# Sequence changes in an antibody Fv modelled against a bacterial YcfA-like protein

The target was a YcfA-like protein from bacteria, and the sequence shown may be only one domain of it. The binder was an antibody Fv, with its heavy and light variable domains called HC and LC. Residues are numbered sequentially along each chain as shown.

Target sequence: MHRLNKIQKILKTYKLQVVNTKKGKHPFKVKGIILGTTRHHTYPLKVHGKNPEISKSYLNGIIEEFNLPGNAFTT

Starting design: VH: EVQLVESGGGLVQPGGSLRLSCAASGFTFSDYFIHWVRQSPGKGLEWVARILPQLSDTRYADSVKGRFTISADTSKNTAYLQMNSLRAEDTAIYYCSRTDDSGVRILAYWGQGTLVTVSS VL: DIQMTQSPILLSASVGDRVTITCRASQDVSNQLAWYQQRTNGSPRLLIYSASNLQSGVPSRFSGSRSGTDFTLTISSLQPEDEADYYCQQYLEYPWTFGAGTKVEIK

Here is the predicted structure of the unmutated complex.
């Protein structure tokens, strides 16, 4: 189980940020450079609350969209 | 055991439509990317589309954008490929594939394929 | 789009031979490359991922390597059951693209 604040800490090690946008009822986005490229990308997280749980589907989405290692969110 | 079974292929005239199904079992369907990859004598293996079912997160090859729609029904553990405005060059065996547990971009599981023939 | 150029198109070899198939990417794909085997009337089977990692259940005679944008699949001692088509595929960026394939024949 991973909450947003733990995910943010891990994403920071890959130079990715979680930002809160004002649209879509408290939407979060993951932003940064796709690993191994020079391309900037943004991936929305349509979740609610201050520190929501992040589903396995969203973790897999982040890994795919930013080319992260498959074990990026496991210790 | 992870299983993927494609169905819905057949013969169709140019301009026609067809819906392919990919019935999945042996894993939590909504959590994994499902891809469609097709294979033809002229083009070989060609990535077509993929979906992350829980999020309805889709991507398409340029050659099929606007004509094909990938979707999923998580209550049936089934992904679909709706193919409209079919052309002769869409003739291929269509495979569905699931990514690996350790790598979300790695196509480790493949179905047996279903043949689509577009011919007048 | 990233083009994957595979060579040779056809390779004929004897049982026991060392077989090498090459794949060149038109631009950098990092290590984001897979190799597949497809036997007659079969579906693609993943052999190698991340350029050099052997998929579970694949015989150790298969190996992969990378030098820049050049990738190789090696079968150290060809077996009769290795008669198949082999494909490389990059998965760094969409659209994912495949090589045109190499047919490996025995004899």
């Amino acid at each position: 189980m991973h909450r947003l604040n733990k995910i943010q800490k891990i994403l920071k090690t890959y130079k990715l940020q979680v930002v809160n946008t004002k649209k879509g009822k408290h939407p979060f986005k993951v932003k940064g450079i796709i690993l191994g490229t020079t391309r900037h990308h943004t991936y929305p997280l349509k979740v609610h609350g201050k520190n929501p749980e992040i589903s396995k589907s969203y973790l897999n989405g982040i890994i795919e969209e930013f080319n992260l290692p498959g074990n990026a969110f496991t210790t | 055991e992870v299983q993927l079974v494609e169905s819905g292929g057949g013969l169709v005239q140019p301009g026609g439509s067809l819906r392919l199904s990919c019935a999945a079992s042996g894993f939590t369907f909504s959590d994994y990317f499902i891809h469609w990859v097709r294979q033809s004598p002229g083009k070989g293996l060609e990535w077509v589309a993929r979906i992350l079912p829980q999020l309805s997160d889709t991507r398409y090859a340029d050659s099929v954008k606007g004509r094909f729609t990938i979707s999923a029904d998580t209550s049936k553990n089934t992904a679909y490929l709706q193919m409209n405005s079919l052309r002769a060059e869409d003739t291929a065996i269509y495979y569905c594939s699931r990514t690996d547990d350790s790598g979300v971009r790695i196509l480790a599981y493949w179905g047996q394929g279903t043949l689509v023939t577009v011919s007048s | 789009d990233i083009q994957m150029t595979q060579s040779p198109i056809l390779l004929s070899a004897s049982v026991g031979d060392r077989v090498t198939i090459t794949c060149r990417a038109s631009q950098d794909v990092s290590n984001q490359l897979a190799w597949y085997q497809q036997r007659t009337n079969g579906s693609p089977r993943l052999l190698i991922y991340s350029a050099s990692n052997l998929q579970s259940g694949v015989p150790s005679r298969f190996s992969g390597s990378r030098s820049g944008t050049d990738f190789t699949l090696t079968i150290s001692s060809l077996q009769p059951e290795d008669e198949a088509d082999y494909y490389c595929q990059q998965y760094l960026e969409y659209p994912w693209t495949f090589g045109a394939g190499t047919k490996v024949e025995i004899k």

No binding was measured here: both the structures and the effects described below were computed by a structure prediction model.

## Round 1: HC Q54G

The first swap replaced Gln54, in CDR-H2 of the heavy chain, with glycine. In the starting design, the Gln54 side chain packed against Ser57 of the target.

Annotation for Q54G: probably a better binder, by prediction. The swap was kept, and the result became the best design so far.

Gly54 came only slightly near target Ser57, and a hydrogen bond between HC Tyr32 and target Lys56 was no longer seen. The contacts therefore do not account for the gain. At most, they suggest that a long polar side chain was not needed here.

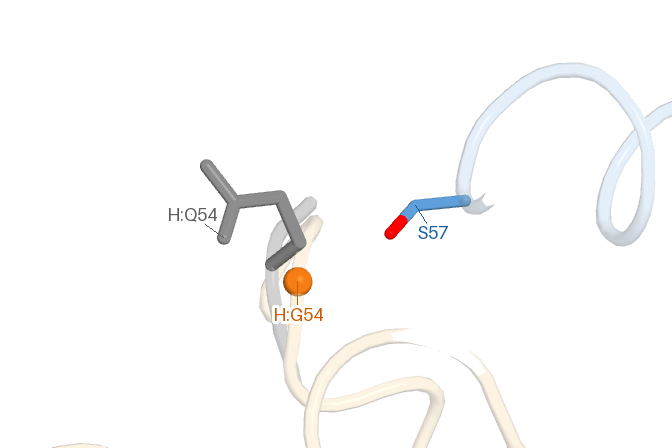
HC Q54G beside target Ser57, with the old side chain in gray, the new residue in orange and the target in blue. Dashes in these pictures mark polar contacts in a single prediction; some don't hold up in repeat predictions, and the text doesn't count them.

## Round 2: HC D101E

This swap lengthened an acidic side chain in CDR-H3. Asp101 had sat at the margin of the interface, making only slight contact with target Gly70.

Effect on affinity, D101E: none expected. The best design so far stayed as it was.

Glu101 made no lasting contact with the target. Because the swap kept the negative charge and the original contact was so slight, there was probably little to gain or lose.

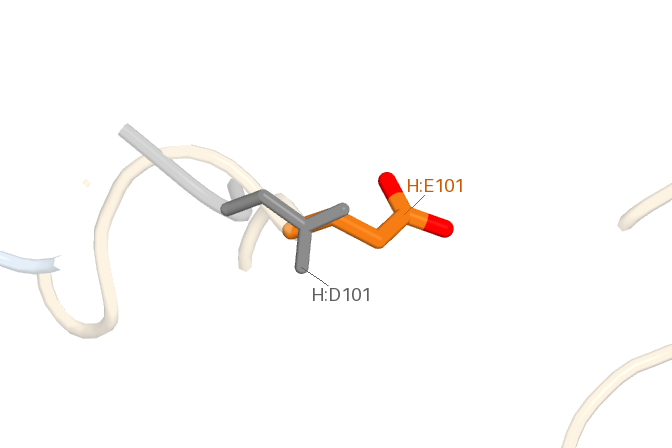
HC D101E, with no target residue close enough to be drawn.

## Round 3: HC F33L

Phe33, in CDR-H1, packed against target Asn60 and Glu64. The swap put leucine there, which is still hydrophobic but smaller and not aromatic.

F33L was predicted to disfavor complex formation, and by a large margin. It was not carried forward.

The model did not place the leucine version reliably enough for its contacts to be read. The likely reason is the loss of the broad aromatic ring, whose surface leucine cannot fully replace.

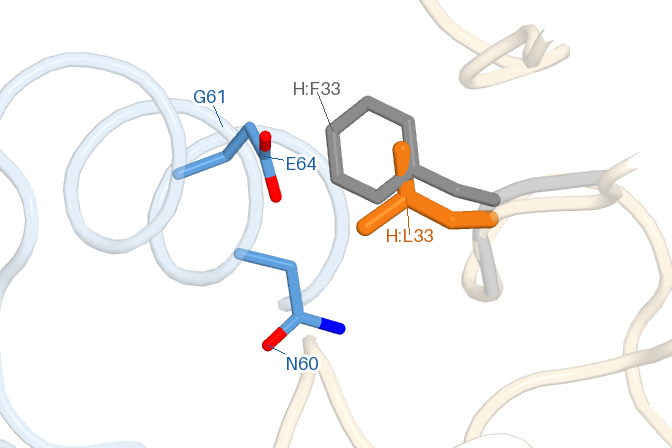
HC F33L beside target Asn60, Gly61 and Glu64.

## Round 4: HC L52F

Leu52, in CDR-H2, lay lightly against target Ser57 and Gly61. The swap introduced the larger, aromatic phenylalanine.

Tagged L52F, the binder was now predicted to bind the target far less readily, and the swap was dropped.

Once again the model gave no trustworthy placement from which to read new contacts. The added bulk may have been too much for a position facing two small target residues.

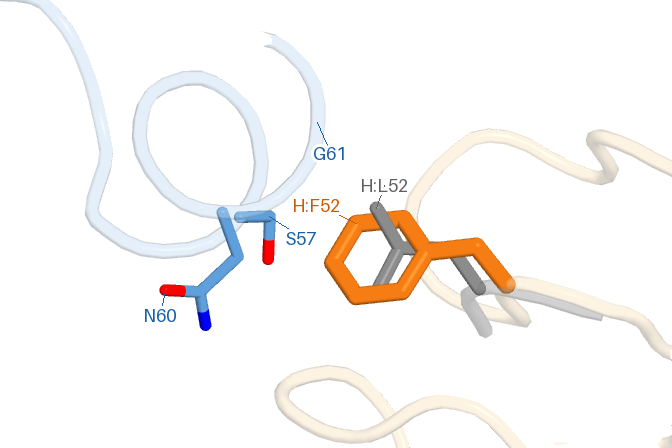
HC L52F beside target Ser57, Asn60 and Gly61.

## Round 5: LC Y94R

Here the change moved to the light chain. Tyr94, in CDR-L3, both hydrogen-bonded to target Glu64 and packed against it. The swap replaced this aromatic residue with a positively charged arginine.

The Y94R change seemed, in the model, to do nothing appreciable. The best design so far was left unchanged.

Arg94 formed salt bridges with target Glu64 and Glu65, while HC Leu52 now packed more fully on Ser57. The new charge pairing may have roughly offset the loss of the tyrosine's packing and hydrogen bond.

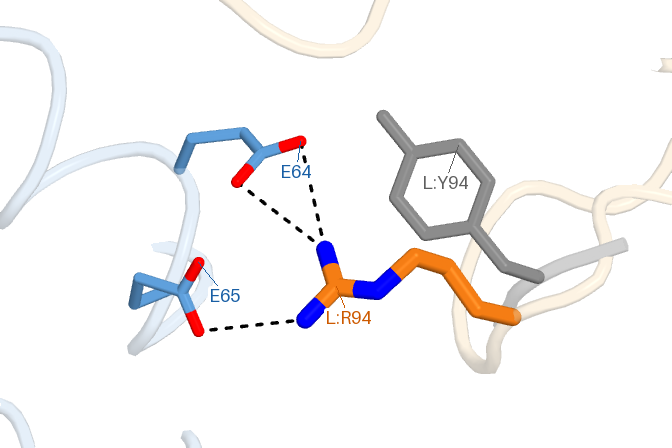
LC Y94R beside target Glu64 and Glu65.

## Round 6: LC Q32N

Gln32, in CDR-L1, made slight contact with target Asn67. The swap to asparagine kept the same amide group on a shorter side chain.

With Q32N made, binding to the target was likely to be better, according to the prediction. The swap was kept, giving a new best design so far that carried HC Q54G and LC Q32N.

Asn32 touched Asn67 as lightly as Gln32 had, so the contacts offer no clear explanation. The shorter side chain may simply have suited the space better.

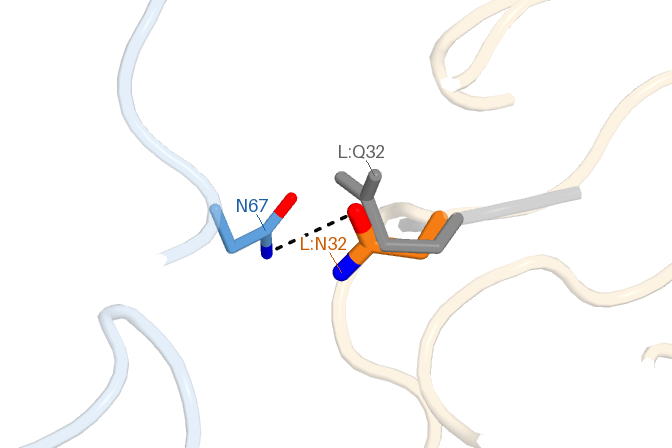
LC Q32N beside target Asn67.

## Round 7: HC G103P

Gly103, in CDR-H3, made slight contact with target Gly70. The swap exchanged the most flexible residue for proline, the most constrained.

Annotation for G103P: probably a much worse binder, by prediction. The swap was not kept.

Pro103 had no lasting contact with the target, though its surroundings changed. HC Phe33 packed on Gly61 instead of Asn60, HC Asp57 gained a hydrogen bond to Tyr43, and HC Ser102 packed on Gly70. These gains did not rescue the design. Proline's rigidity probably kept the loop from taking a shape that glycine allowed.

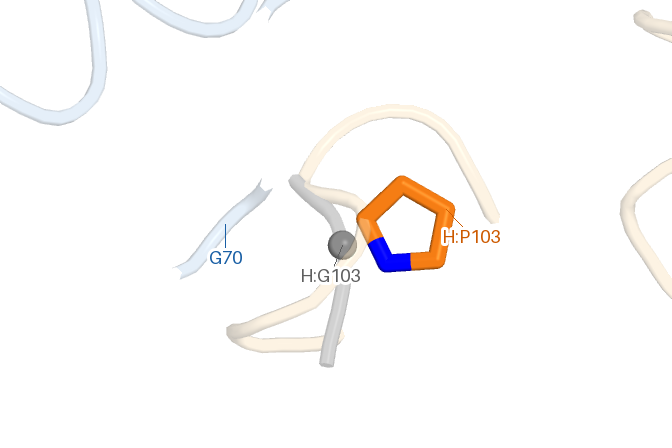
HC G103P beside target Gly70.

## Round 8: HC R59H

Arg59, in CDR-H2, formed a salt bridge with target Glu65. The swap put in histidine, which is shorter and usually uncharged near neutral pH.

Effect on affinity, R59H: strongly detrimental, as predicted. The best design so far again stood.

His59 made no steady contact with the target. Nearby, the side chain of HC Arg105 gave up its hydrogen bond to the backbone of Glu64 and formed one to Asn67. The loss of a dependable positive charge opposite Glu65 is the plainest explanation.

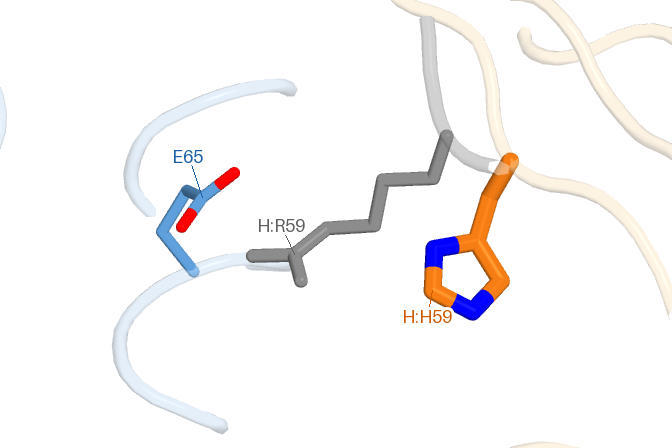
HC R59H beside target Glu65.

## Round 9: HC D31Y

Asp31, in CDR-H1, packed on target Lys56, while its side chain hydrogen-bonded to Ser57 and its backbone to Asn60. The swap replaced this small acid with a large, neutral aromatic residue.

D31Y was predicted to disfavor complex formation, and it was not carried forward.

Tyr31 still packed on Lys56, and the backbone hydrogen bond to Asn60 remained, but the one to Ser57 was gone. Losing that bond, along with a negative charge close to Lys56, probably outweighed any benefit from the larger surface.

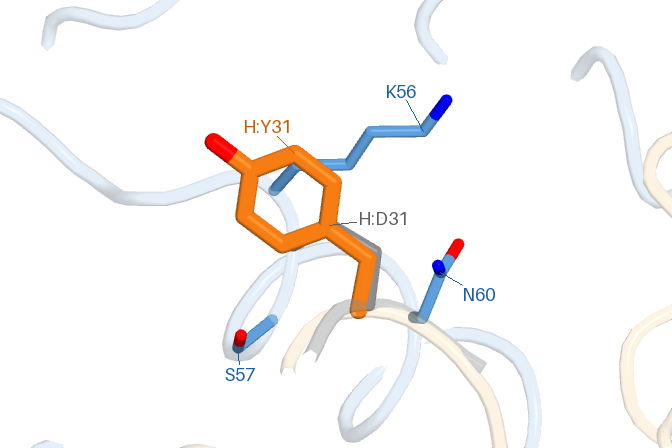
HC D31Y beside target Lys56, Ser57 and Asn60.

## Round 10: HC R50K

Arg50, in CDR-H2, formed salt bridges with both Glu64 and Glu65 of the target. The swap to lysine kept the positive charge but changed the group carrying it.

Tagged R50K, the binder was now predicted to bind the target more readily. The swap was kept, joining HC Q54G and LC Q32N in the best design so far.

Lys50 kept the salt bridge with Glu64 but not the one with Glu65. HC Asp57 gained a hydrogen bond to Tyr43, while HC Phe33 no longer packed on Asn60. This mixed exchange does not clearly explain the gain, though it suggests that one salt bridge from this position was enough.

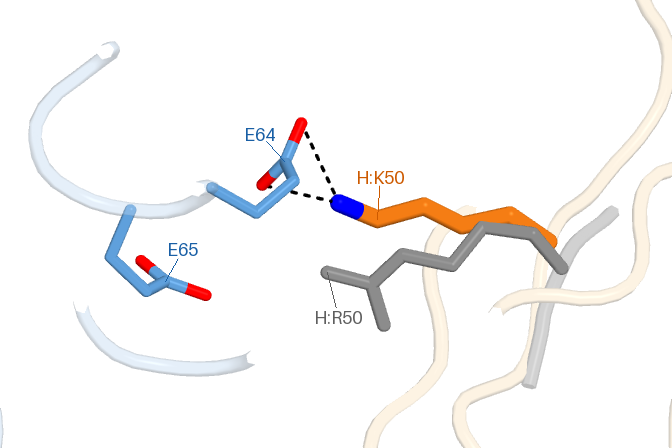
HC R50K beside target Glu64 and Glu65.

## Round 11: HC S102I

Ser102, in CDR-H3, lightly touched target Gly70. The swap put a bulkier, hydrophobic isoleucine in its place.

The S102I change seemed, by prediction, to hurt. The best design so far was retained.

Ile102 made only slight contact with Gly70 and Asn71, although HC Phe33 packed on Asn60 once more. A greasy side chain probably gained little beside a glycine and a polar asparagine.

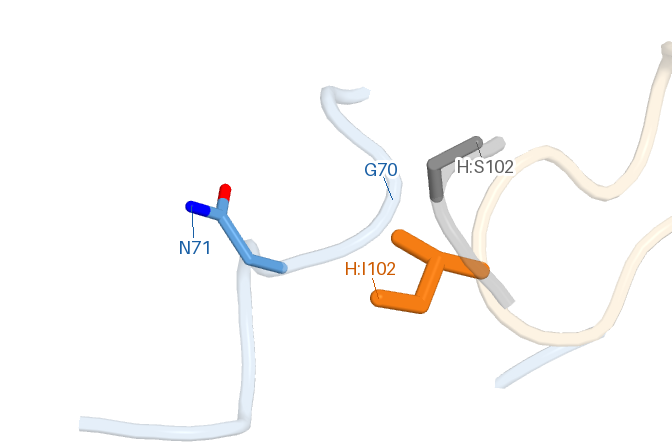
HC S102I beside target Gly70 and Asn71.

## Round 12: HC L52G

This round returned to Leu52 in CDR-H2, which still rested lightly on target Ser57 and Gly61. This time the swap removed the side chain altogether by putting in glycine.

With L52G made, binding to the target was likely to be far poorer, according to the model. The swap was rejected.

Gly52 had no steady contact with the target, and the hydrogen bond between HC Asp31 and Ser57 disappeared. The probable cause is the loss of a hydrophobic side chain that mattered more than its light contacts implied.

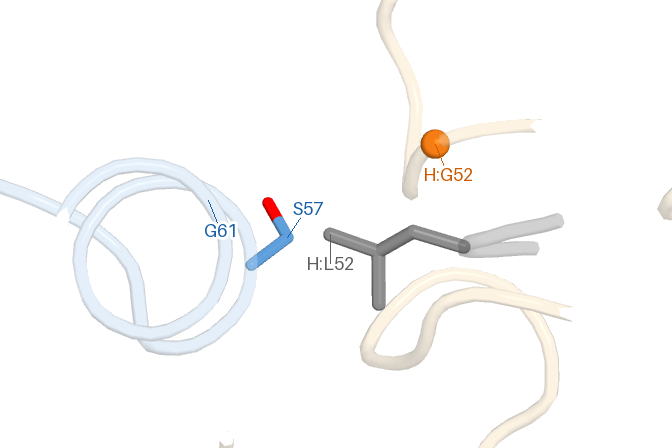
HC L52G beside target Ser57 and Gly61.

## Round 13: LC Y94R

The swap from round 5 was made again, now in a design that also carried LC Q32N and HC R50K. Tyr94 still hydrogen-bonded to target Glu64 and packed against it.

Annotation for Y94R: probably a much worse binder this time, by prediction. Tyr94 stayed in the best design so far.

Arg94 formed the same salt bridges with Glu64 and Glu65 as before, and the backbone of HC Ser102 gained a hydrogen bond to the backbone of Gly70. Nothing in these contacts explains the large drop. The effect of the swap seems to depend on the surrounding design, but the two added changes were not separated, so neither can be held responsible.

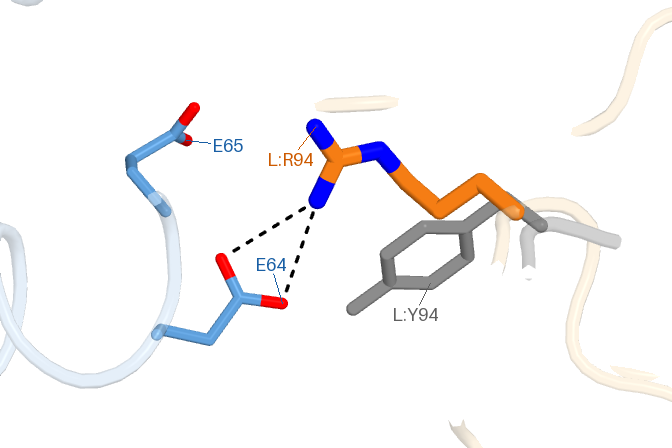
LC Y94R, made in the later design, beside target Glu64 and Glu65.

## Round 14: HC S30D

Ser30, in CDR-H1, hydrogen-bonded to target Ser57 through its backbone. The swap gave this position an acidic side chain.

Effect on affinity, S30D: detrimental, as predicted. The swap was not adopted.

Asp30 kept the same backbone hydrogen bond, so the listed contacts do not explain the loss. One possibility is that a second negative charge next to HC Asp31 was unfavorable.

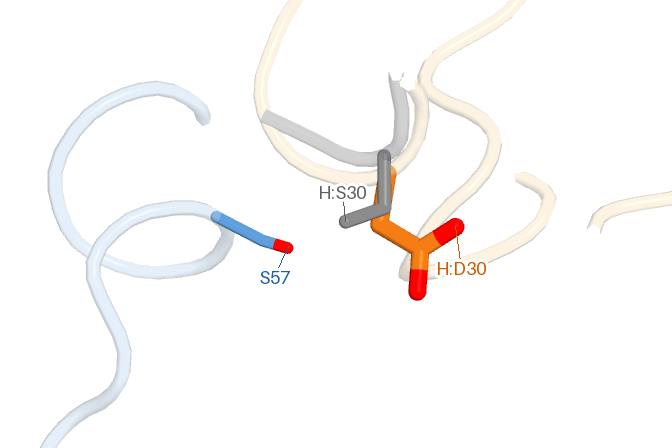
HC S30D beside target Ser57.

## Round 15: LC E93W

Glu93, in CDR-L3, formed a salt bridge with target Arg39. The swap gave up that charge for tryptophan, the largest aromatic side chain.

E93W was predicted to favor complex formation, and the swap was carried forward.

Trp93 packed on Ile34, Thr37 and Arg39. Its broad surface probably made up for the lost salt bridge by covering several neighboring residues at once.

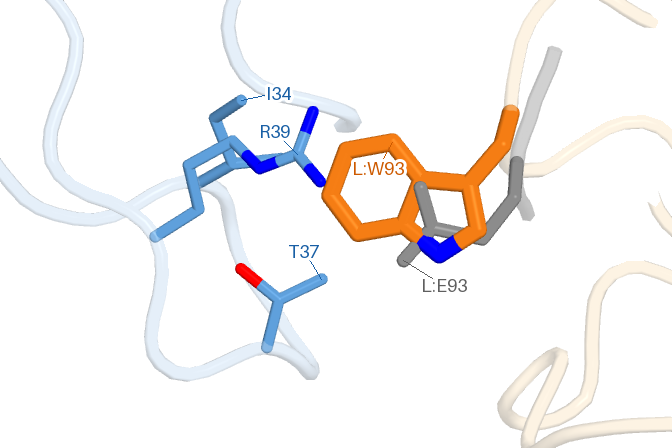
LC E93W beside target Ile34, Thr37 and Arg39.

## Final design

The best design overall was the one from round 15, carrying HC Q54G, HC R50K, LC Q32N and LC E93W. It was predicted to bind far better than the starting design, though confidence in its modelled interface was only moderate.

Final design: VH: EVQLVESGGGLVQPGGSLRLSCAASGFTFSDYFIHWVRQSPGKGLEWVAKILPGLSDTRYADSVKGRFTISADTSKNTAYLQMNSLRAEDTAIYYCSRTDDSGVRILAYWGQGTLVTVSS VL: DIQMTQSPILLSASVGDRVTITCRASQDVSNNLAWYQQRTNGSPRLLIYSASNLQSGVPSRFSGSRSGTDFTLTISSLQPEDEADYYCQQYLWYPWTFGAGTKVEIK

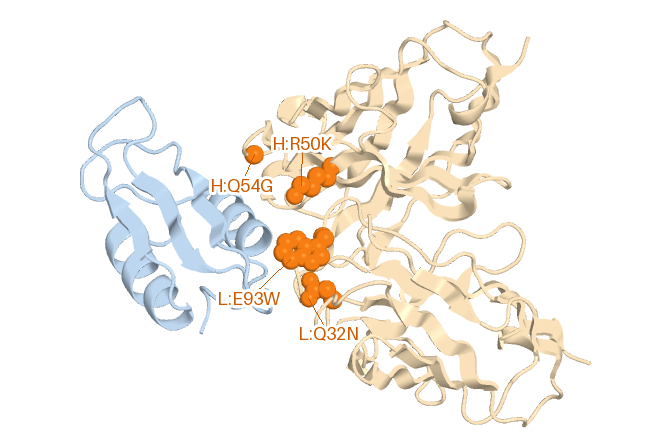
The whole final complex, with the target in pale blue, the binder in pale orange and the side chains that differ from the start as orange spheres.

## What this target wants from a binder

The predictions favored a binder that answers the target's acidic helix with positive charge. Lysine at HC 50 paired with Glu64 and was preferred to arginine. At HC 59, arginine was strongly preferred to histidine, the only alternative tried. HC Arg105 also engaged Glu64 in the final model, but it was never varied, so its importance is untested.

Positive charge was not welcome everywhere. At LC 94, arginine reached both glutamates yet was neutral in one design and far worse in a later one, which makes tyrosine the safer choice.

Size mattered on the heavy chain. Position 33 favored phenylalanine over leucine, and position 52 favored leucine over both phenylalanine and glycine, pointing to a hydrophobic side chain of middling size. Aspartate suited position 31, near Lys56, better than tyrosine, while serine at position 30 was preferred to a further acid.

On the light chain, the predictions favored a broad aromatic residue at position 93, over Ile34, Thr37 and Arg39, and a short amide at position 32, near Asn67. Glycine was preferred to glutamine at HC 54, for reasons the contacts leave open.

In CDR-H3, the predictions advised against proline at position 103 and isoleucine at position 102, while position 101 tolerated either acid.